# Tuning a nanobody against a LexA-type DNA-binding domain

The starting design is a nanobody (VHH) that sits across a largely helical face of its target, a LexA repressor DNA-binding domain-containing protein from Bacillaceae. All structures and binding changes here are computed predictions, not experimental observations.

Target sequence: MFYYEEEHISRADRMKKQEEEIYTIIKDFIMKNKYSPSILEITKKSSVASKSTVFAYMHRLKNKGLIDWKPGTPRSISLTTLTEKAQ

Starting nanobody: QVQLQESGGGLVQAGGSLRLSCAASGSVTRDMVFDWDRQAPGKQRELVATIAYDGLTFYADSVKGRFTISRDNAKNTVYLQMNSLKPEDTAVYYCNASMVDDDDRIIAYWGQGTQVTVSS

This is the structural model for those sequences.
């Protein structure tokens, strides 16, 4: 009998992959549409199941200087030009 | 309205441990994301750790392996277990809670902070 393991990604690697996925969804949406996605729209496009989990990844992206937003304002996510690899 | 009360700060020697608590009261929802931030004198506030409702956690690189965030949803309380403390961990530690409302607004609440001082 021959088996394949169907899951071999560590928890840490999955979290890194999902953070990158969220950033890519935001970046691609803004570049295509010229406005910010809603957090619900990000959630629907992502592998994460909830807005609160998407928001947790957004918090990490903001702390890294990759995105920002305006509290209290819907559809206010912006890409930070410094994180567009000005190095 | 949500009110946050931090506790558990203090003075500790390098290598020691502290546990911070953040008790949330008022209109607390299951969708809230809780953060611990810190601010040392003369520095910008930085994210230390995040916990979402489903247990997803994030840590700043400087604290990974030493700090653990956890939550007790029944008590609306979030904890930060801080082990192997270093002088550079000295800061005021702030709890904050945030959520996305039905209108896609990010609503945030902050505590007043608790001082952590790590002596060398």
């Amino acid at each position: 009998m021959f088996y394949y393991e169907e899951e071999h990604i560590s928890r840490a690697d999955r979290m890194k992959k999902q953070e990158e996925e969220i950033y890519t969804i935001i970046k691609d949406f803004i570049m295509k549409n010229k406005y910010s996605p809603s957090i619900l729209e990000i959630t629907k496009k992502s592998s994460v199941a909830s807005k609160s989990t998407v928001f947790a990844y957004m918090h990490r992206l903001k702390n890294k200087g990759l995105i920002d937003w305006k509290p209290g304002t819907p559809r206010s996510i912006s890409l930070t030009t410094l994180t567009e690899k000005a190095q | 309205q949500v009110q946050l009360q931090e506790s558990g700060g203090g003075l500790v020697q390098a290598g020691g441990s502290l546990r911070l608590s953040c008790a949330a009261s008022g209109s607390v929802t299951r969708d809230m994301v809780f953060d611990w931030d810190r601010q040392a004198p003369g520095k910008q506030r930085e994210l230390v750790a995040t916990i979402a409702y489903d247990g997803l956690t994030f840590y700043a690189d400087s604290v990974k392996g030493r700090f653990t965030i956890s939550r007790d949803n029944a008590k609306n309380t979030v904890y930060l277990q801080m082990n192997s403390l270093k002088p550079e961990d000295t800061a005021v530690y702030y709890c904050n809670a945030s959520m996305v409302d039905d209108d896609d607004r990010i609503i945030a609440y902050w505590g007043q902070g608790t001082q952590v001082t790590v002596s060398s």

Residues are numbered sequentially along each chain, not by an antibody scheme. In the nanobody's CDR1, V33 rests against target S52, F55 and A56, and D35 hydrogen-bonds to target H59. In CDR2, D54 hydrogen-bonds to target T53, while L56 and F58 cover the area around target M15 and Y57. CDR3 brings V100 and I106 against target I39 and F55, with R105 lying along the target loop that holds G72 and P74.

## Trial 1: D54E + M99L

Together, D54E + M99L are predicted to strengthen binding. In CDR2, the longer glutamate hydrogen-bonds to target S50, where aspartate bonded to target T53. In CDR3, leucine only grazes target F55, as methionine did, and the nanobody's D104 loses its packing against target I39. The extra reach at position 54 may help, but the pairing prevents crediting either change alone. Both are carried forward.

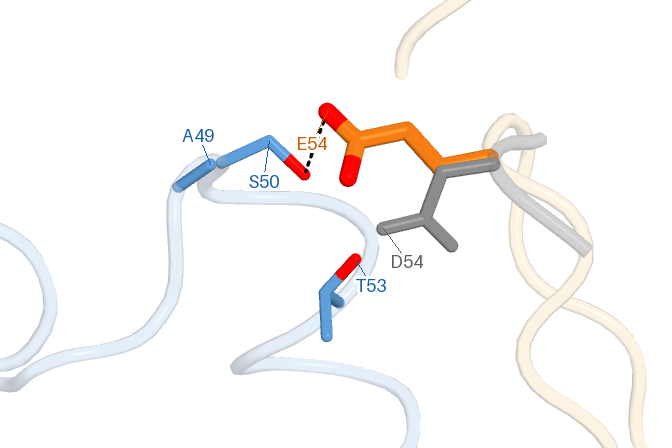
D54E near target S50 and T53, with the old side chain in gray, the new one in orange and target residues in blue. These views use one predicted model apiece and draw its polar contacts as dashes; the text counts only contacts that most of the models share.

## Trial 2: R105H

R105H, in CDR3, is computed to be unfavorable. Arginine lies against target G72 and P74 and hydrogen-bonds to the G72 backbone, while histidine keeps only the P74 contact. The nanobody's D101 and D104 gain backbone-mediated bonds elsewhere, though D104 lets go of target P74 and R75. A shorter, mostly neutral side chain seems to suit this loop less well, and R105 stays.

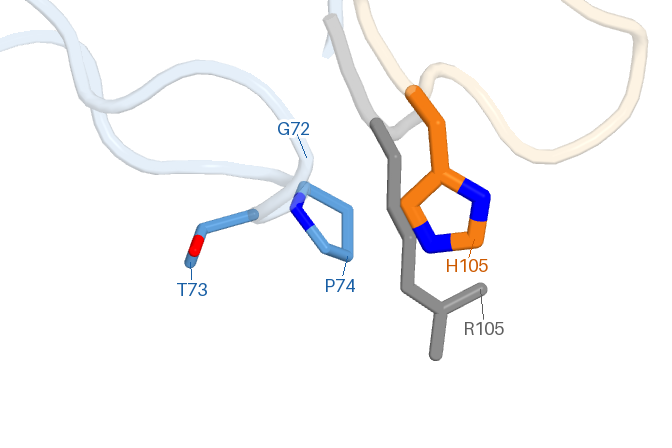
R105H beside target G72, T73 and P74.

## Trial 3: I106L

Swapping in an isomer, I106L, is predicted to weaken binding. Like isoleucine, leucine nestles against target I39, F55 and W69 and keeps the backbone hydrogen bond with target G72. No lost contact explains the result, though this hydrophobic patch may be sensitive to side-chain shape. Isoleucine is retained.

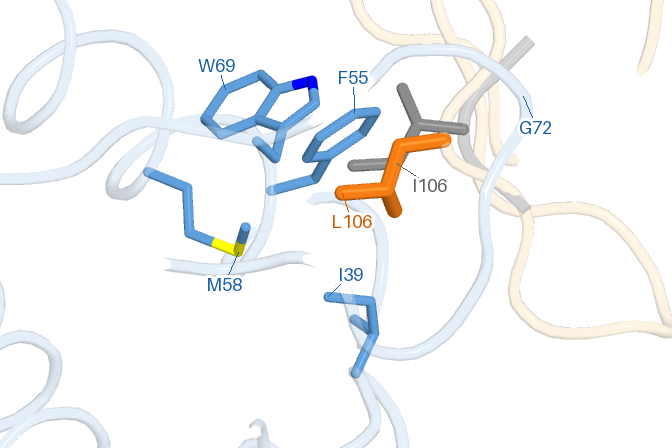
I106L among target I39, F55, M58, W69 and G72.

## Trial 4: R105Q

The prediction for R105Q is weaker binding. Glutamine still meets target P74 but gives up arginine's packing and hydrogen bond at G72. The neighboring nanobody residue D104 again shifts, from target P74 and R75 toward S38, I39 and L40. Polarity alone apparently cannot replace arginine, so the change is dropped.

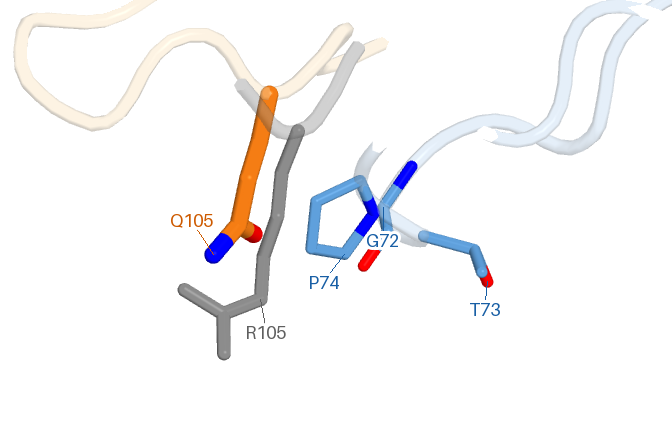
R105Q next to target G72, T73 and P74.

## Trial 5: L56F

L56F leaves predicted binding about the same. This CDR2 leucine leans on target M15 and Y57, and phenylalanine keeps both while extending to T53 and A56. There seems to be room for a ring, but the broader contact brings no clear benefit. The best design so far keeps L56.

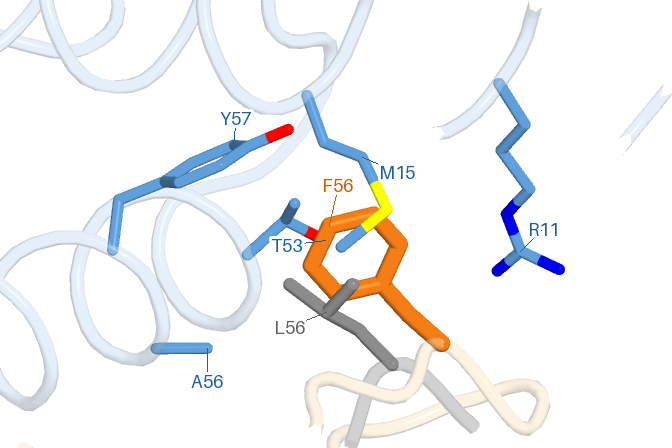
L56F with target M15, T53, A56 and Y57.

## Trial 6: L56I

At the same position, L56I is computed to be unfavorable. Leucine's packing against target M15 and Y57 gives way to a light brush with M15 and T53, and the nanobody's D104 loses its hold on target P74 and R75. Isoleucine branches closer to the backbone than leucine or phenylalanine, which may leave its bulk poorly placed to reach Y57. Leucine remains.

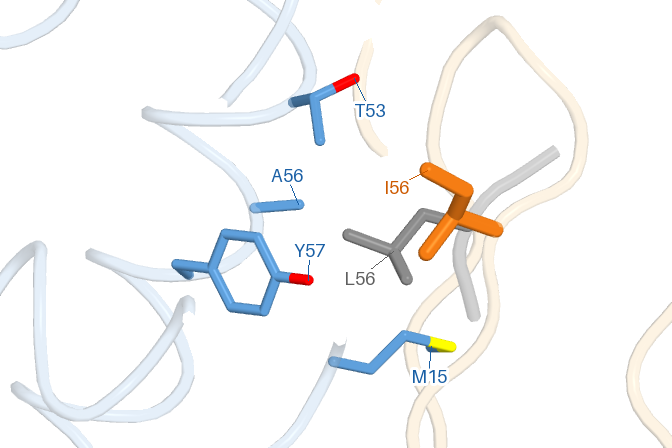
L56I facing target M15, T53 and Y57.

## Trial 7: D35N

D35N is predicted to strengthen binding. The CDR1 aspartate hydrogen-bonds to target H59, whereas asparagine makes only glancing contact with it. Since the two are nearly the same size, charge is a plausible explanation: shielding a carboxylate from water may cost more than its hydrogen bond repays. N35 joins the best design so far.

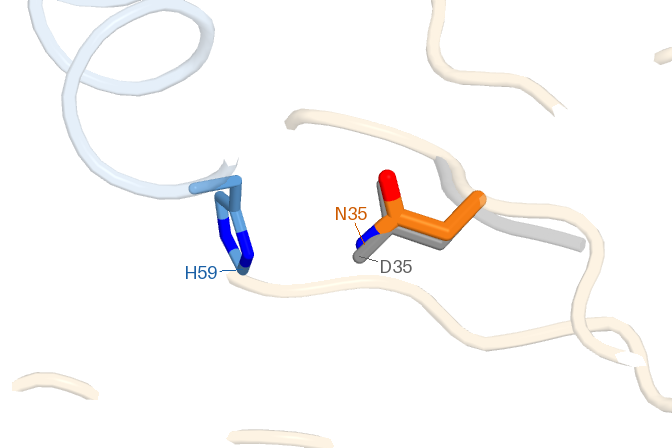
D35N opposite target H59.

## Trial 8: R105Y

With R105Y, binding is predicted to weaken. In the best design so far, arginine lies against target G72 and P74 without its earlier hydrogen bond, and tyrosine touches the same residues. The contacts therefore do not explain the loss. Arginine's positive charge or flexible reach may matter, and it stays.

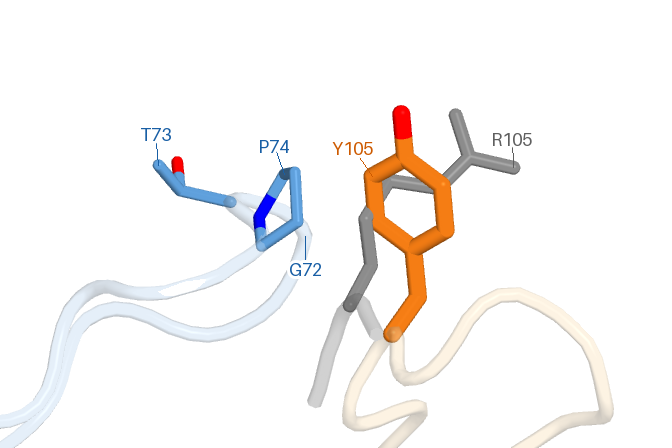
R105Y alongside target G72, T73 and P74.

## Trial 9: E54T + I106W

The pair E54T + I106W is computed to be strongly unfavorable. Nanobody E54, which now hydrogen-bonds to both target S50 and T53, becomes a short threonine that only skims T53. Tryptophan keeps isoleucine's contacts, spreads to target M58, P71 and I77, and bonds to the T73 backbone. Lost hydrogen bonds or an oversized ring could be responsible, but this trial cannot separate them. Neither change is kept.

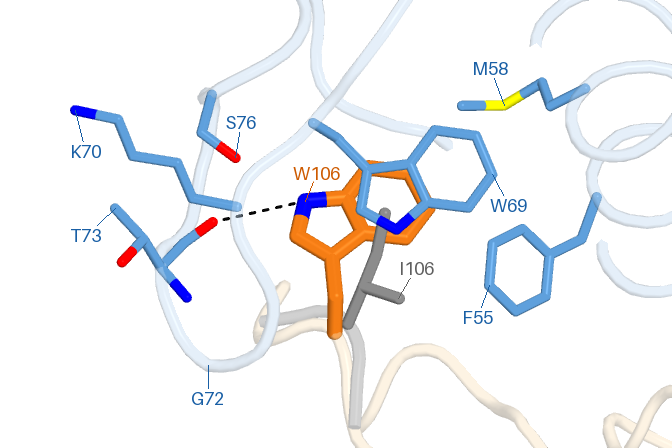
I106W surrounded by target F55, M58, W69, G72 and T73.

## Trial 10: R105N

R105N is expected to weaken binding. Asparagine preserves arginine's contacts with target G72 and P74 and adds a hydrogen bond to the T73 backbone, so the contacts give no reason for the drop. Like histidine, glutamine and tyrosine, it lacks arginine's dependable positive charge, a possible common thread. R105 remains in place.

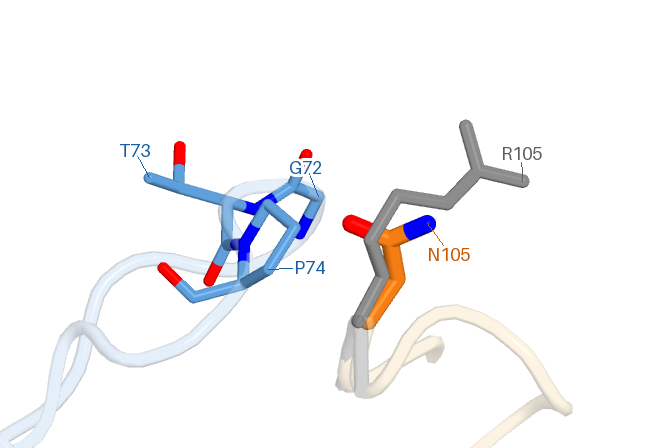
R105N by target G72, T73 and P74.

## Trial 11: D104Y

D104Y makes little difference to predicted binding. The CDR3 aspartate touches target S38 and P74 and hydrogen-bonds to the backbones of I39 and R75. Tyrosine loses the I39 bond but lies against S38, P74 and R75, bonding to R75 through its own backbone. The nanobody's M32 also gains a backbone bond to target S52. Gains and losses may roughly cancel, and D104 is kept.

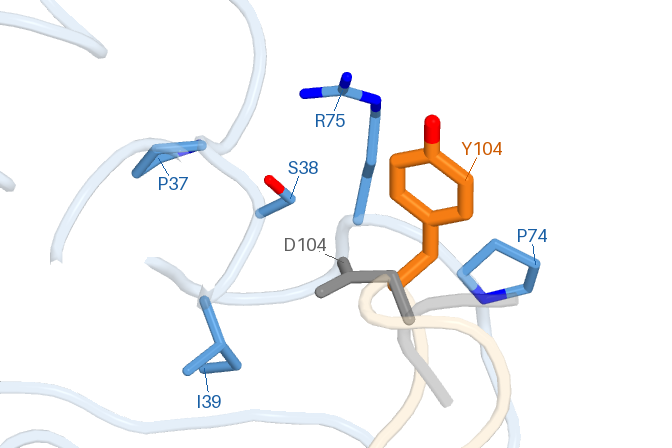
D104Y amid target S38, I39, P74 and R75.

## Trial 12: Y59F

Removing a hydroxyl with Y59F is computed to be roughly neutral. This CDR2 residue is only marginally in contact with target R60 as either tyrosine or phenylalanine, which suggests that the hydroxyl does little at the interface. The design keeps Y59.

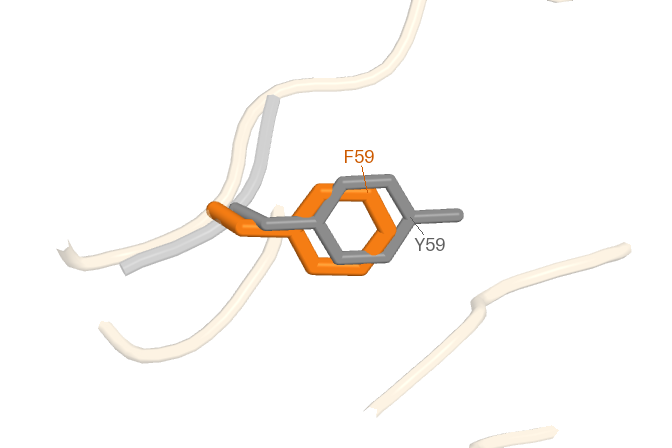
Y59F, with no target residue close enough to be drawn.

## Trial 13: I106W

On its own, I106W is predicted to weaken binding. Tryptophan retains isoleucine's contacts with target I39, F55, W69 and G72, adds M58 and I77, and bonds to the T73 backbone. As with leucine, exact fit may count for more than contact area. The loss is smaller than in trial 9, suggesting that E54T added to the damage there. I106 stays.

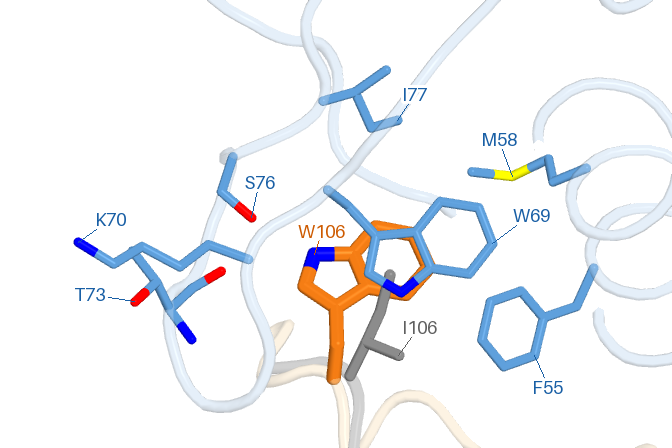
I106W against target F55, M58, W69, T73 and I77.

## Trial 14: R105G + I106T

R105G + I106T is predicted to weaken binding sharply. Glycine gives up arginine's packing against the target loop and scarcely meets P74. Threonine keeps target F55 and adds a hydrogen bond to the G72 backbone, but loses I39 and W69. Farther away, the nanobody's E54 loses its bonds to target S50 and T53. Shrinking both side chains probably loosens the fit of CDR3, though the blame cannot be divided. Both changes are discarded.

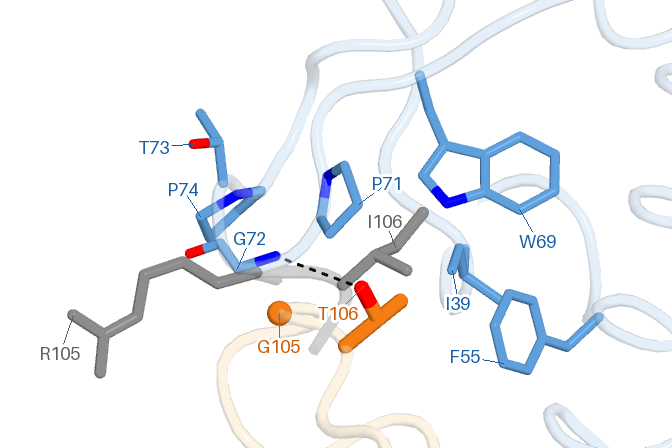
R105G + I106T with target I39, F55, W69, G72 and P74.

## Trial 15: M32T

M32T is computed to be favorable. Both methionine and threonine sit at the fringe of the interface, just grazing target S52, so direct contacts do not account for the gain. The compact, branched threonine might help settle CDR1. T32 is carried forward.

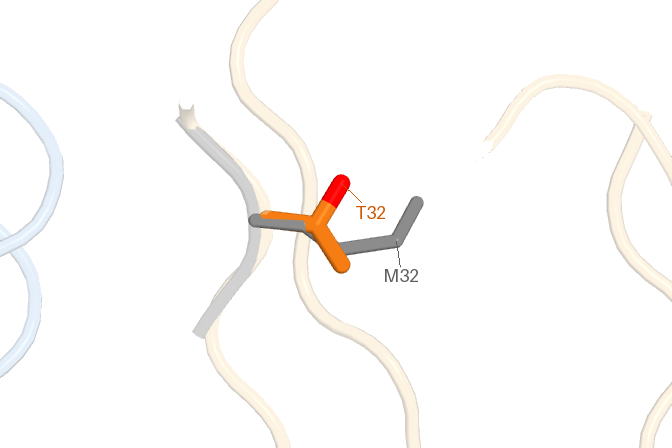
M32T, with no target residue near enough to be shown.

## Trial 16: N35D

Restoring the original residue with N35D is computed to be highly unfavorable. Aspartate regains its hydrogen bond to target H59, which asparagine only brushes. This agrees with trial 7 and supports the inference that a negative charge here costs more than the bond is worth. N35 is retained.

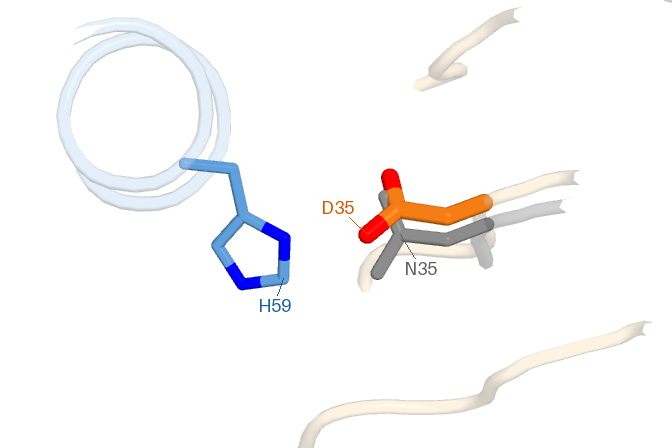
N35D close to target H59.

## The final design

The best design overall comes from trial 15 and carries M32T + D35N + D54E + M99L. It is predicted to bind much more strongly than the start, and its interface is modelled with confidence.

Final nanobody: QVQLQESGGGLVQAGGSLRLSCAASGSVTRDTVFNWDRQAPGKQRELVATIAYEGLTFYADSVKGRFTISRDNAKNTVYLQMNSLKPEDTAVYYCNASLVDDDDRIIAYWGQGTQVTVSS

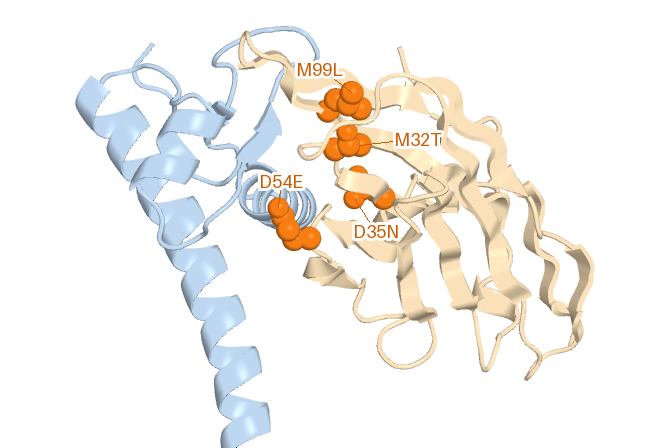
The whole final complex, with the target in pale blue, the nanobody in pale orange and side chains that differ from the start as orange spheres.

## What this target wants from a binder

The predictions favor a close hydrophobic fit around target I39, F55 and W69. Nanobody V33, V100 and I106 cover this area, with I106 also pairing its backbone with target G72. Isoleucine at 106 fares better than leucine or tryptophan. Next to it, arginine at 105 is preferred to every replacement tried against the target's G72 and P74 loop, while position 104 accepts aspartate or tyrosine.

Around target M15 and Y57, where nanobody L56 and F58 sit, position 56 takes leucine or phenylalanine better than isoleucine. Glutamate at 54 suits the hydroxyls of target S50 and T53, although it was never changed alone. In CDR1, the predictions favor threonine at 32 and neutral asparagine at 35. The final model also shows nanobody S98 hydrogen-bonding to target H59 and nanobody D31 forming a salt bridge with target K51, neither tested directly.

The main things to avoid are aspartate at 35, shrinking 105 and 106 together, and assuming that an extra hydrogen bond or a bigger side chain will improve predicted binding.